The starting design was a nanobody modelled against a bacterial YqgF/RNase H-like domain-containing protein, lying across one helix and the neighboring loop and strand.

Target sequence: MNTVPVVLAVDPGSDKIGWAVVGYDLRTYEQGIAFVSEFHRVVRRIIAERRPEVMVMGAGTAGALVLRVLADLQIDLPVRIGDEVGSTAEARRRYFADHPPTGLWRLVPLGLQIPPRPVDDYAAVIIGERYIRTNGLAMAGT

Starting nanobody: QVQLQESGGGLVQAGGSLRLSCAASGSSISGHLTGWYRQAPGKQREFVAISIEGLSVTAGSVKGRFTISRDNAKNTVYLQMNSLEPEDTAVYYCNVRIGRRFYWGQGTQVTVSA

Residues are numbered sequentially along each chain, not by an antibody scheme. All structures were computed, and each change was judged from a model's assessment of the interface, not by measurement.

The nanobody's CDR2 supplied a largely nonpolar face. Its Ile50, Leu55 and Val57 gathered around the target's helical Leu67, while its Ile52 bridged that residue and the target strand from Val79 to Ile81. Framework Phe47 rested on target Ala71. In CDR3, Arg97 and Arg100 hydrogen-bonded to the target backbone at Ile75 and Pro52, respectively.

## Design 1: positions 50 and 99

I50R with G99Y was strongly disfavored by the calculation. Binder Ile50 had rested against target Leu67 and Ala71, whereas Gly99 only grazed the target loop. The variant had no reliable placement. A charge on that nonpolar patch may have been costly, though the bulky tyrosine could also have contributed.

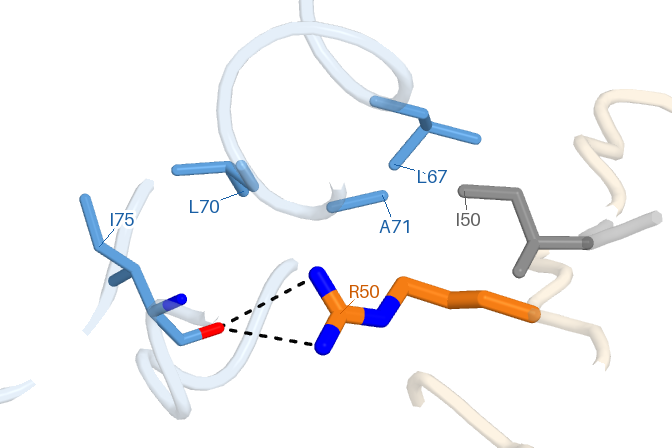
I50R near target Leu67, Leu70, Ala71 and Ile75, with the old side chain gray, the new one orange and target residues blue. Dashes in these pictures mark polar contacts in a single prediction; the discussion ignores those that don't recur across predictions.

## Design 2: positions 56 and 97

S56M and R97M together ranked far worse. Binder Ser56 had been marginal to the helix, but Arg97 had donated a hydrogen bond to the target's Ile75 backbone, which a methionine side chain cannot do. With no dependable pose, the cause remained unclear.

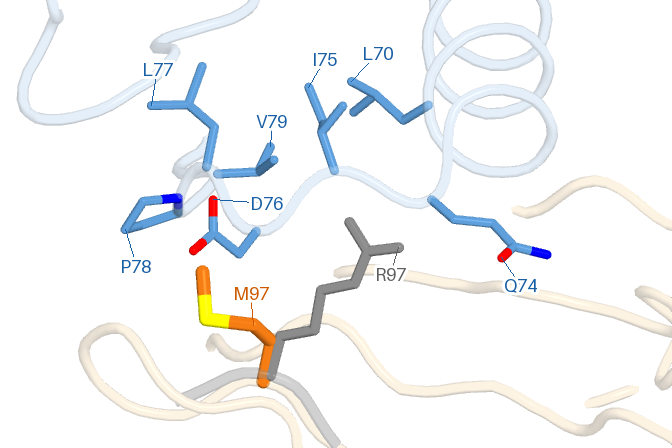
R97M, laid onto the parent's pose, near target Ile75, Asp76 and Leu77.

## Design 3: positions 50 and 57

The model made I50Q with V57I much less likely to bind, and could not place it confidently. Both original residues had touched target Leu67. Glutamine brought a polar amide to a hydrophobic contact, plausibly a greater disturbance than the extra carbon at binder position 57.

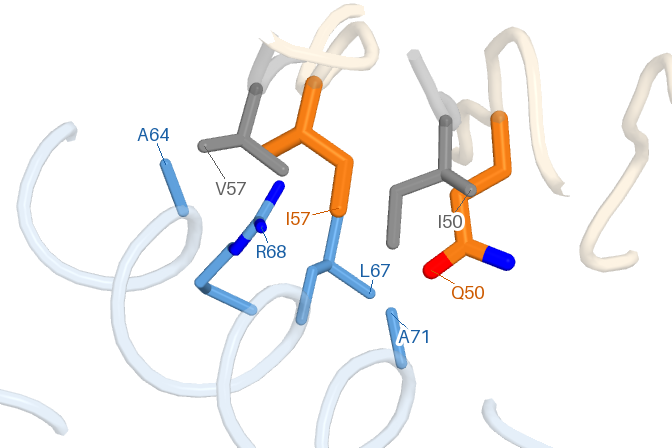
V57I and I50Q beside target Ala64, Leu67, Arg68 and Ala71.

## Design 4: positions 100 and 102

R100V plus F102Y was expected to hurt greatly. Binder Arg100 had reached the backbone of target Pro52 and lain against Pro78, while Phe102 covered target Ile75 and Asp76. Valine lacks arginine's reach and polar tip, a possible explanation, although no trustworthy pose emerged.

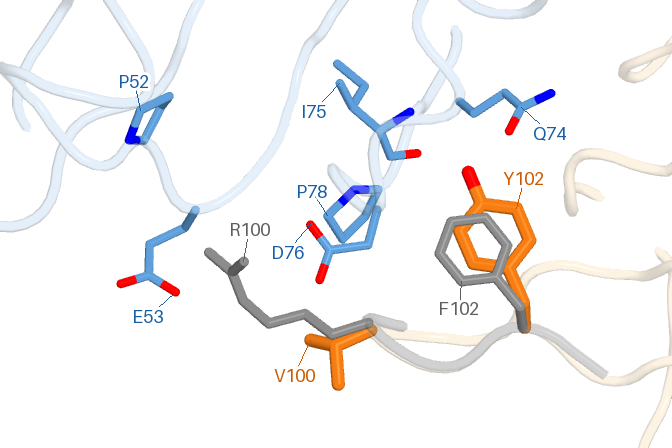
F102Y and R100V, laid onto the parent's pose, near target Pro52, Ile75, Asp76 and Pro78.

## Design 5: positions 58 and 100

T58E with R100K ranked worse, and its placement was uncertain. Binder Thr58 had bonded to target Arg68 through its backbone, which glutamate could in principle also do. Lysine kept the charge of binder Arg100 but not its flat, multi-donor guanidinium group, hinting that charge alone might be insufficient.

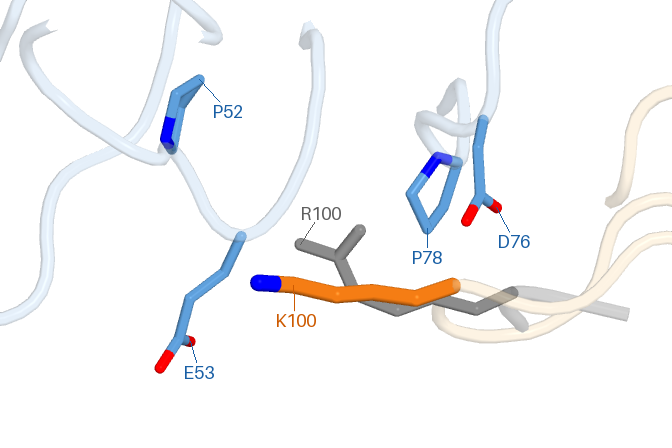
R100K near target Pro52, Glu53, Asp76 and Pro78.

## Design 6: positions 58 and 97

The calculation heavily disfavored T58I with R97S. Both original residues had made hydrogen bonds, to target Arg68 and Ile75 respectively. Serine may have been too short to fill its place beside the loop, but without a settled pose the two changes could not be disentangled.

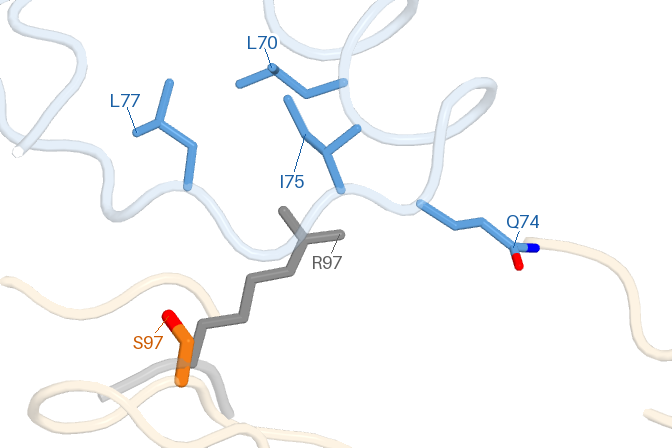
R97S, laid onto the parent's pose, near target Leu70, Gln74, Ile75 and Leu77.

## Design 7: positions 97 and 102

R97Q with F102H ranked better and became the parent sequence. Binder Gln97 hydrogen-bonded to the backbone of target Leu77, while His102 traded phenylalanine's packing for a bond to the Ile75 backbone, formerly Arg97's partner. The pair apparently suited the loop's exposed peptide groups, though neither change was tested alone.

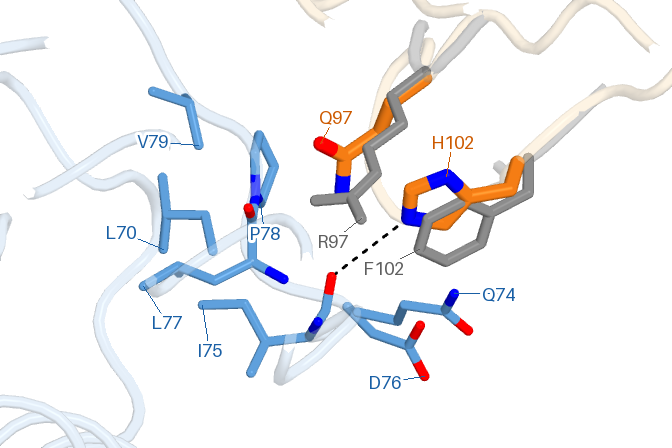
R97Q and F102H along the target loop from Gln74 to Pro78.

## Design 8: positions 53 and 55

E53D and L55F made binding much less likely, by the model, and left no convincing pose. Binder Glu53 had leaned on target Ile81, and Leu55 had fitted against target Ala59, Gly63 and Leu67. Aspartate may have fallen short, or the rigid ring may have crowded this close approach.

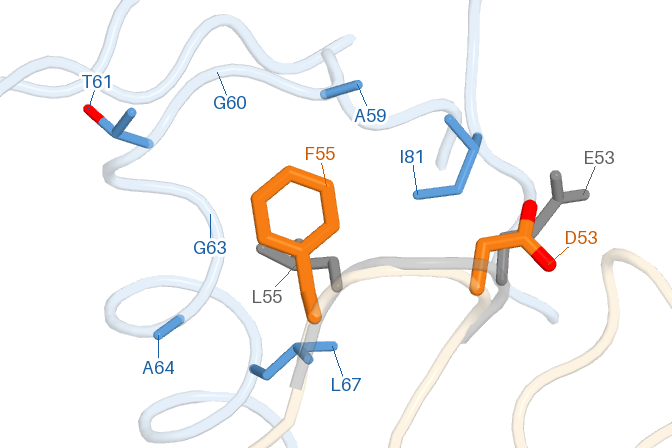
L55F and E53D near target Ala59, Gly63, Leu67 and Ile81.

## Design 9: positions 55 and 56

L55V with S56A left the ranking essentially unchanged, and the parent sequence stayed. Binder Val55 kept leucine's partners and added target Ala64, while Ala56 remained as peripheral as serine. A smaller aliphatic side chain thus seemed acceptable against this part of the helix.

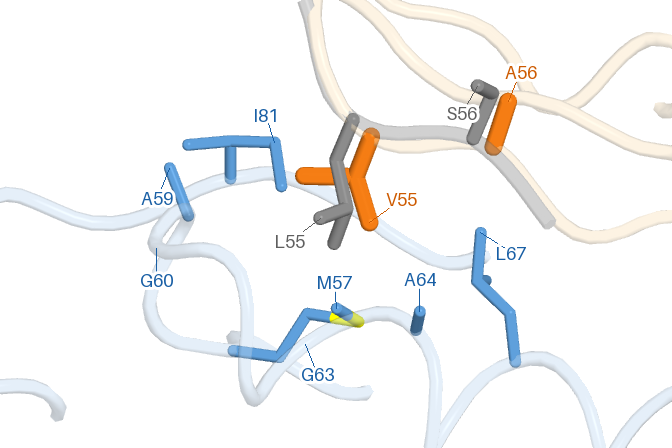
L55V and S56A near target Ala59, Gly63, Ala64 and Leu67.

## Design 10: positions 53 and 99

E53Y with G99K was strongly disfavored. Both changes added bulk, one at the contact with target Ile81 and the other where binder Gly99 skimmed target Pro78. Crowding or loss of glycine's flexibility was conceivable, but the model found no firm arrangement.

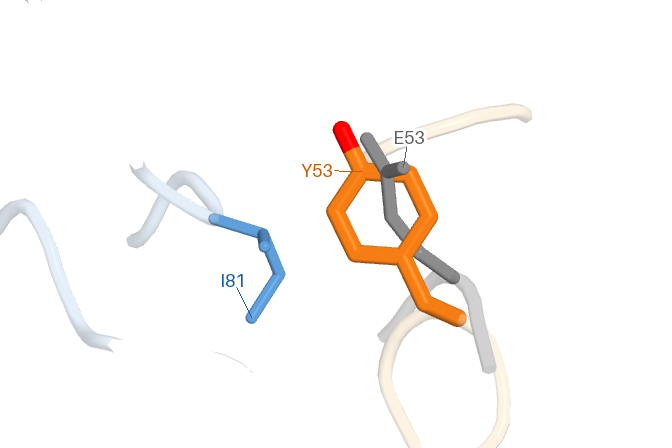
E53Y beside target Ile81.

## Design 11: positions 55, 97 and 100

L55Q, Q97P and R100G together ranked much worse, with no reliable pose. They made a hydrophobic helix contact polar and removed the side chains that bonded to the backbone of target Leu77 and Pro52. Any of these losses could have mattered.

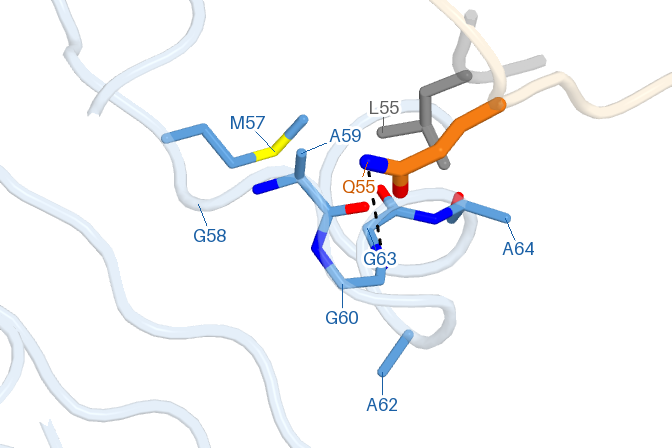
L55Q near target Ala59, Gly60, Gly63 and Ala64.

## Design 12: positions 52, 58 and 100

I52E, T58E and R100Y were expected to hurt severely. Binder Glu52 formed a salt bridge with target Arg80 but gave up isoleucine's packing on Leu67 and Val79. Binder Tyr100 still bonded to target Pro52, and position 58 only brushed target Arg68, as in the parent. Elsewhere, binder Ile50 lost target Ala71, binder Gln97 lost its hydrogen bond, and binder Lys63 approached the like-charged target Arg68. The salt bridge apparently could not repay these disruptions.

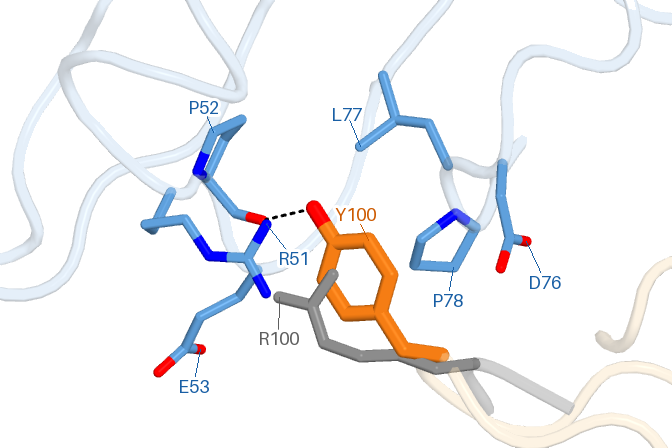
R100Y near target Pro52, Asp76, Leu77 and Pro78.

## Design 13: positions 52 and 97

I52W with Q97R ranked far below the parent sequence and could not be placed with confidence. Tryptophan may have overfilled the space between target Leu67 and Ile81. Restoring arginine also replaced the glutamine bonded to target Leu77, so size alone could not be blamed.

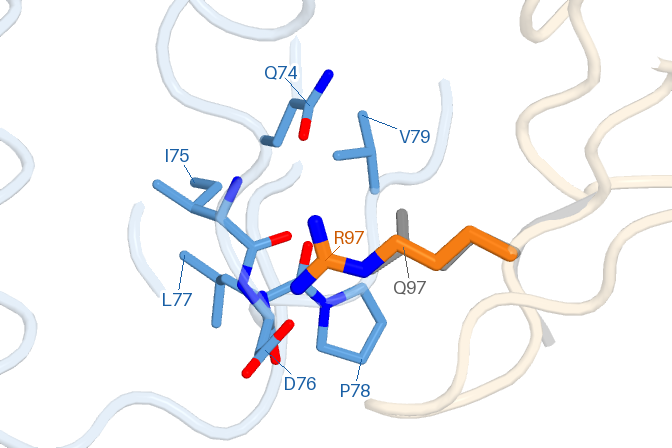
Q97R, laid onto the parent's pose, near target Ile75, Asp76 and Leu77.

## Design 14: positions 31, 56 and 57

G31K, S56G and V57S were favored by the calculation, and all were carried forward. Binder Ser57 touched target Ala64, where valine had met Leu67 and Arg68. Binder Lys31 lacked glycine's backbone bond to target Arg80, and Gly56 stayed peripheral. These contacts did not explain the gain, though smaller residues may have let CDR2 settle more comfortably.

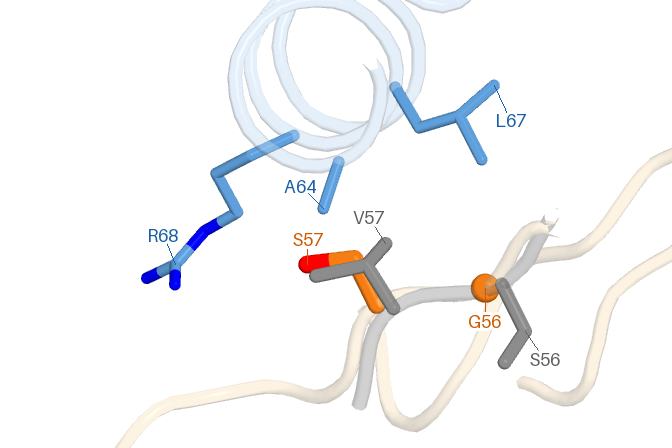
V57S and S56G beside target Ala64, Leu67 and Arg68.

## Design 15: positions 33, 50 and 99

L33N, I50S and G99N were predicted to make binding far less likely. Binder Leu33 and Gly99 had made only glancing contacts, while Ile50 covered target Leu67 and Ala71. No credible pose remained. As with arginine and glutamine earlier, polarity at binder position 50 was a reasonable suspect.

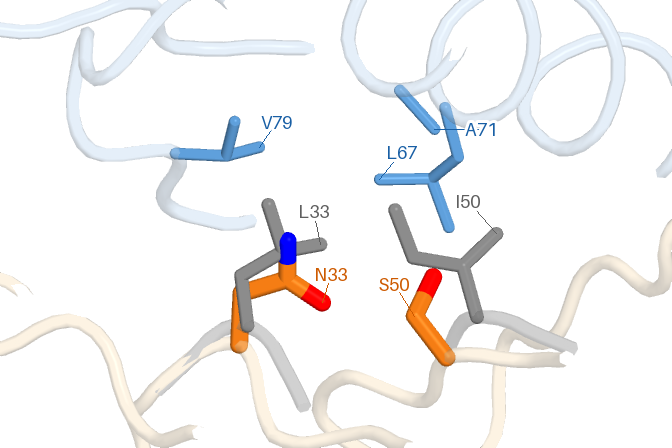
I50S and L33N near target Leu67, Ala71 and Val79.

## Design 16: positions 59 and 99

A59L with G99N ranked worse. The original residues had lightly touched target Arg68 and Pro78, respectively, and neither replacement held a steady contact. Binder Arg100 also lost a bond to the target's Asp76 backbone, suggesting that the neighboring glycine had helped shape CDR3.

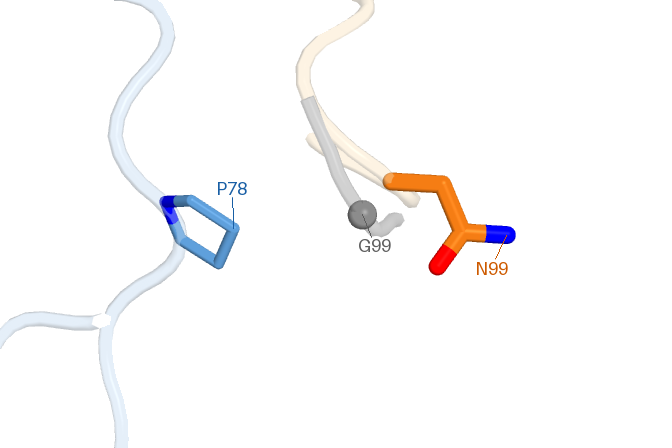
G99N near target Pro78.

## Design 17: positions 32 and 97

H32A with Q97L was expected to help, and both changes were kept. Binder Ala32 gave up histidine's faint contact with target Arg80. Binder Leu97 lost glutamine's bonds to target Ile75 and Leu77 and sat loosely among nonpolar residues. Meanwhile, binder Leu33 gained packing on target Leu70, and framework Tyr37 a hydrogen bond to target Gln74. The benefit may therefore have come from a resettled interface.

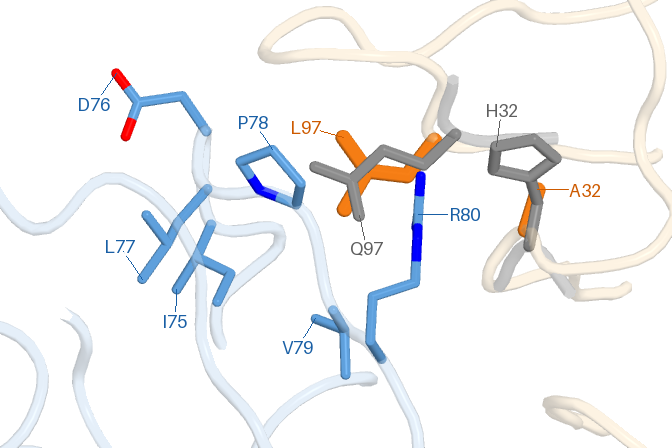
Q97L and H32A near target Ile75, Leu77, Pro78, Val79 and Arg80.

## What the target wanted

The best design overall carried G31K, H32A, S56G, V57S, R97L and F102H. It ranked far better than the start, with a confidently predicted interface.

Final nanobody: QVQLQESGGGLVQAGGSLRLSCAASGSSISKALTGWYRQAPGKQREFVAISIEGLGSTAGSVKGRFTISRDNAKNTVYLQMNSLEPEDTAVYYCNVLIGRRHYWGQGTQVTVSA

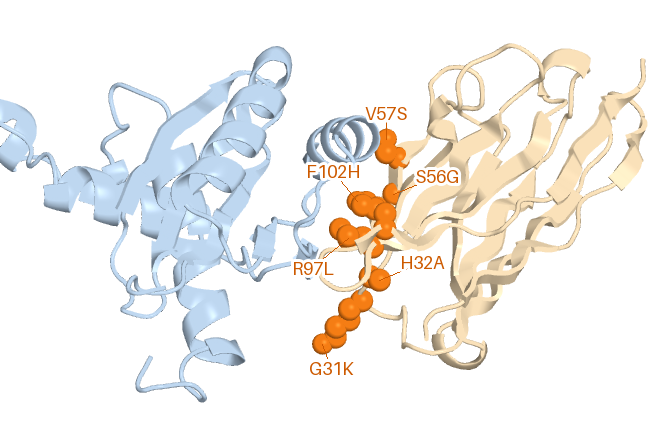
The final complex, with the target pale blue, the binder pale orange and side chains that differ from the start as orange spheres.

The predictions favored medium-sized aliphatic side chains over target Leu67, Ala71 and the Val79 to Ile81 strand: isoleucine at binder positions 50 and 52, and leucine or valine at 55. Binder Phe47, Leu33 and Glu53 extended this packing, and small residues suited positions 56 and 57.

Along the target loop, the predictions favored hydrogen-bond donors. Binder Arg100 engaged the backbone of target Pro52 and Asp76, His102 that of Gln74 and Ile75, and Tyr37 also bonded to Gln74. Binder position 97 accepted glutamine or leucine and did not appear to need a charge.

Changes to avoid, by the model, were polar residues at binder positions 50 or 52, large rings at 52, 53 or 55, and replacement of Gly99 or Arg100. Because every design combined changes, these preferences remain inferences about individual positions.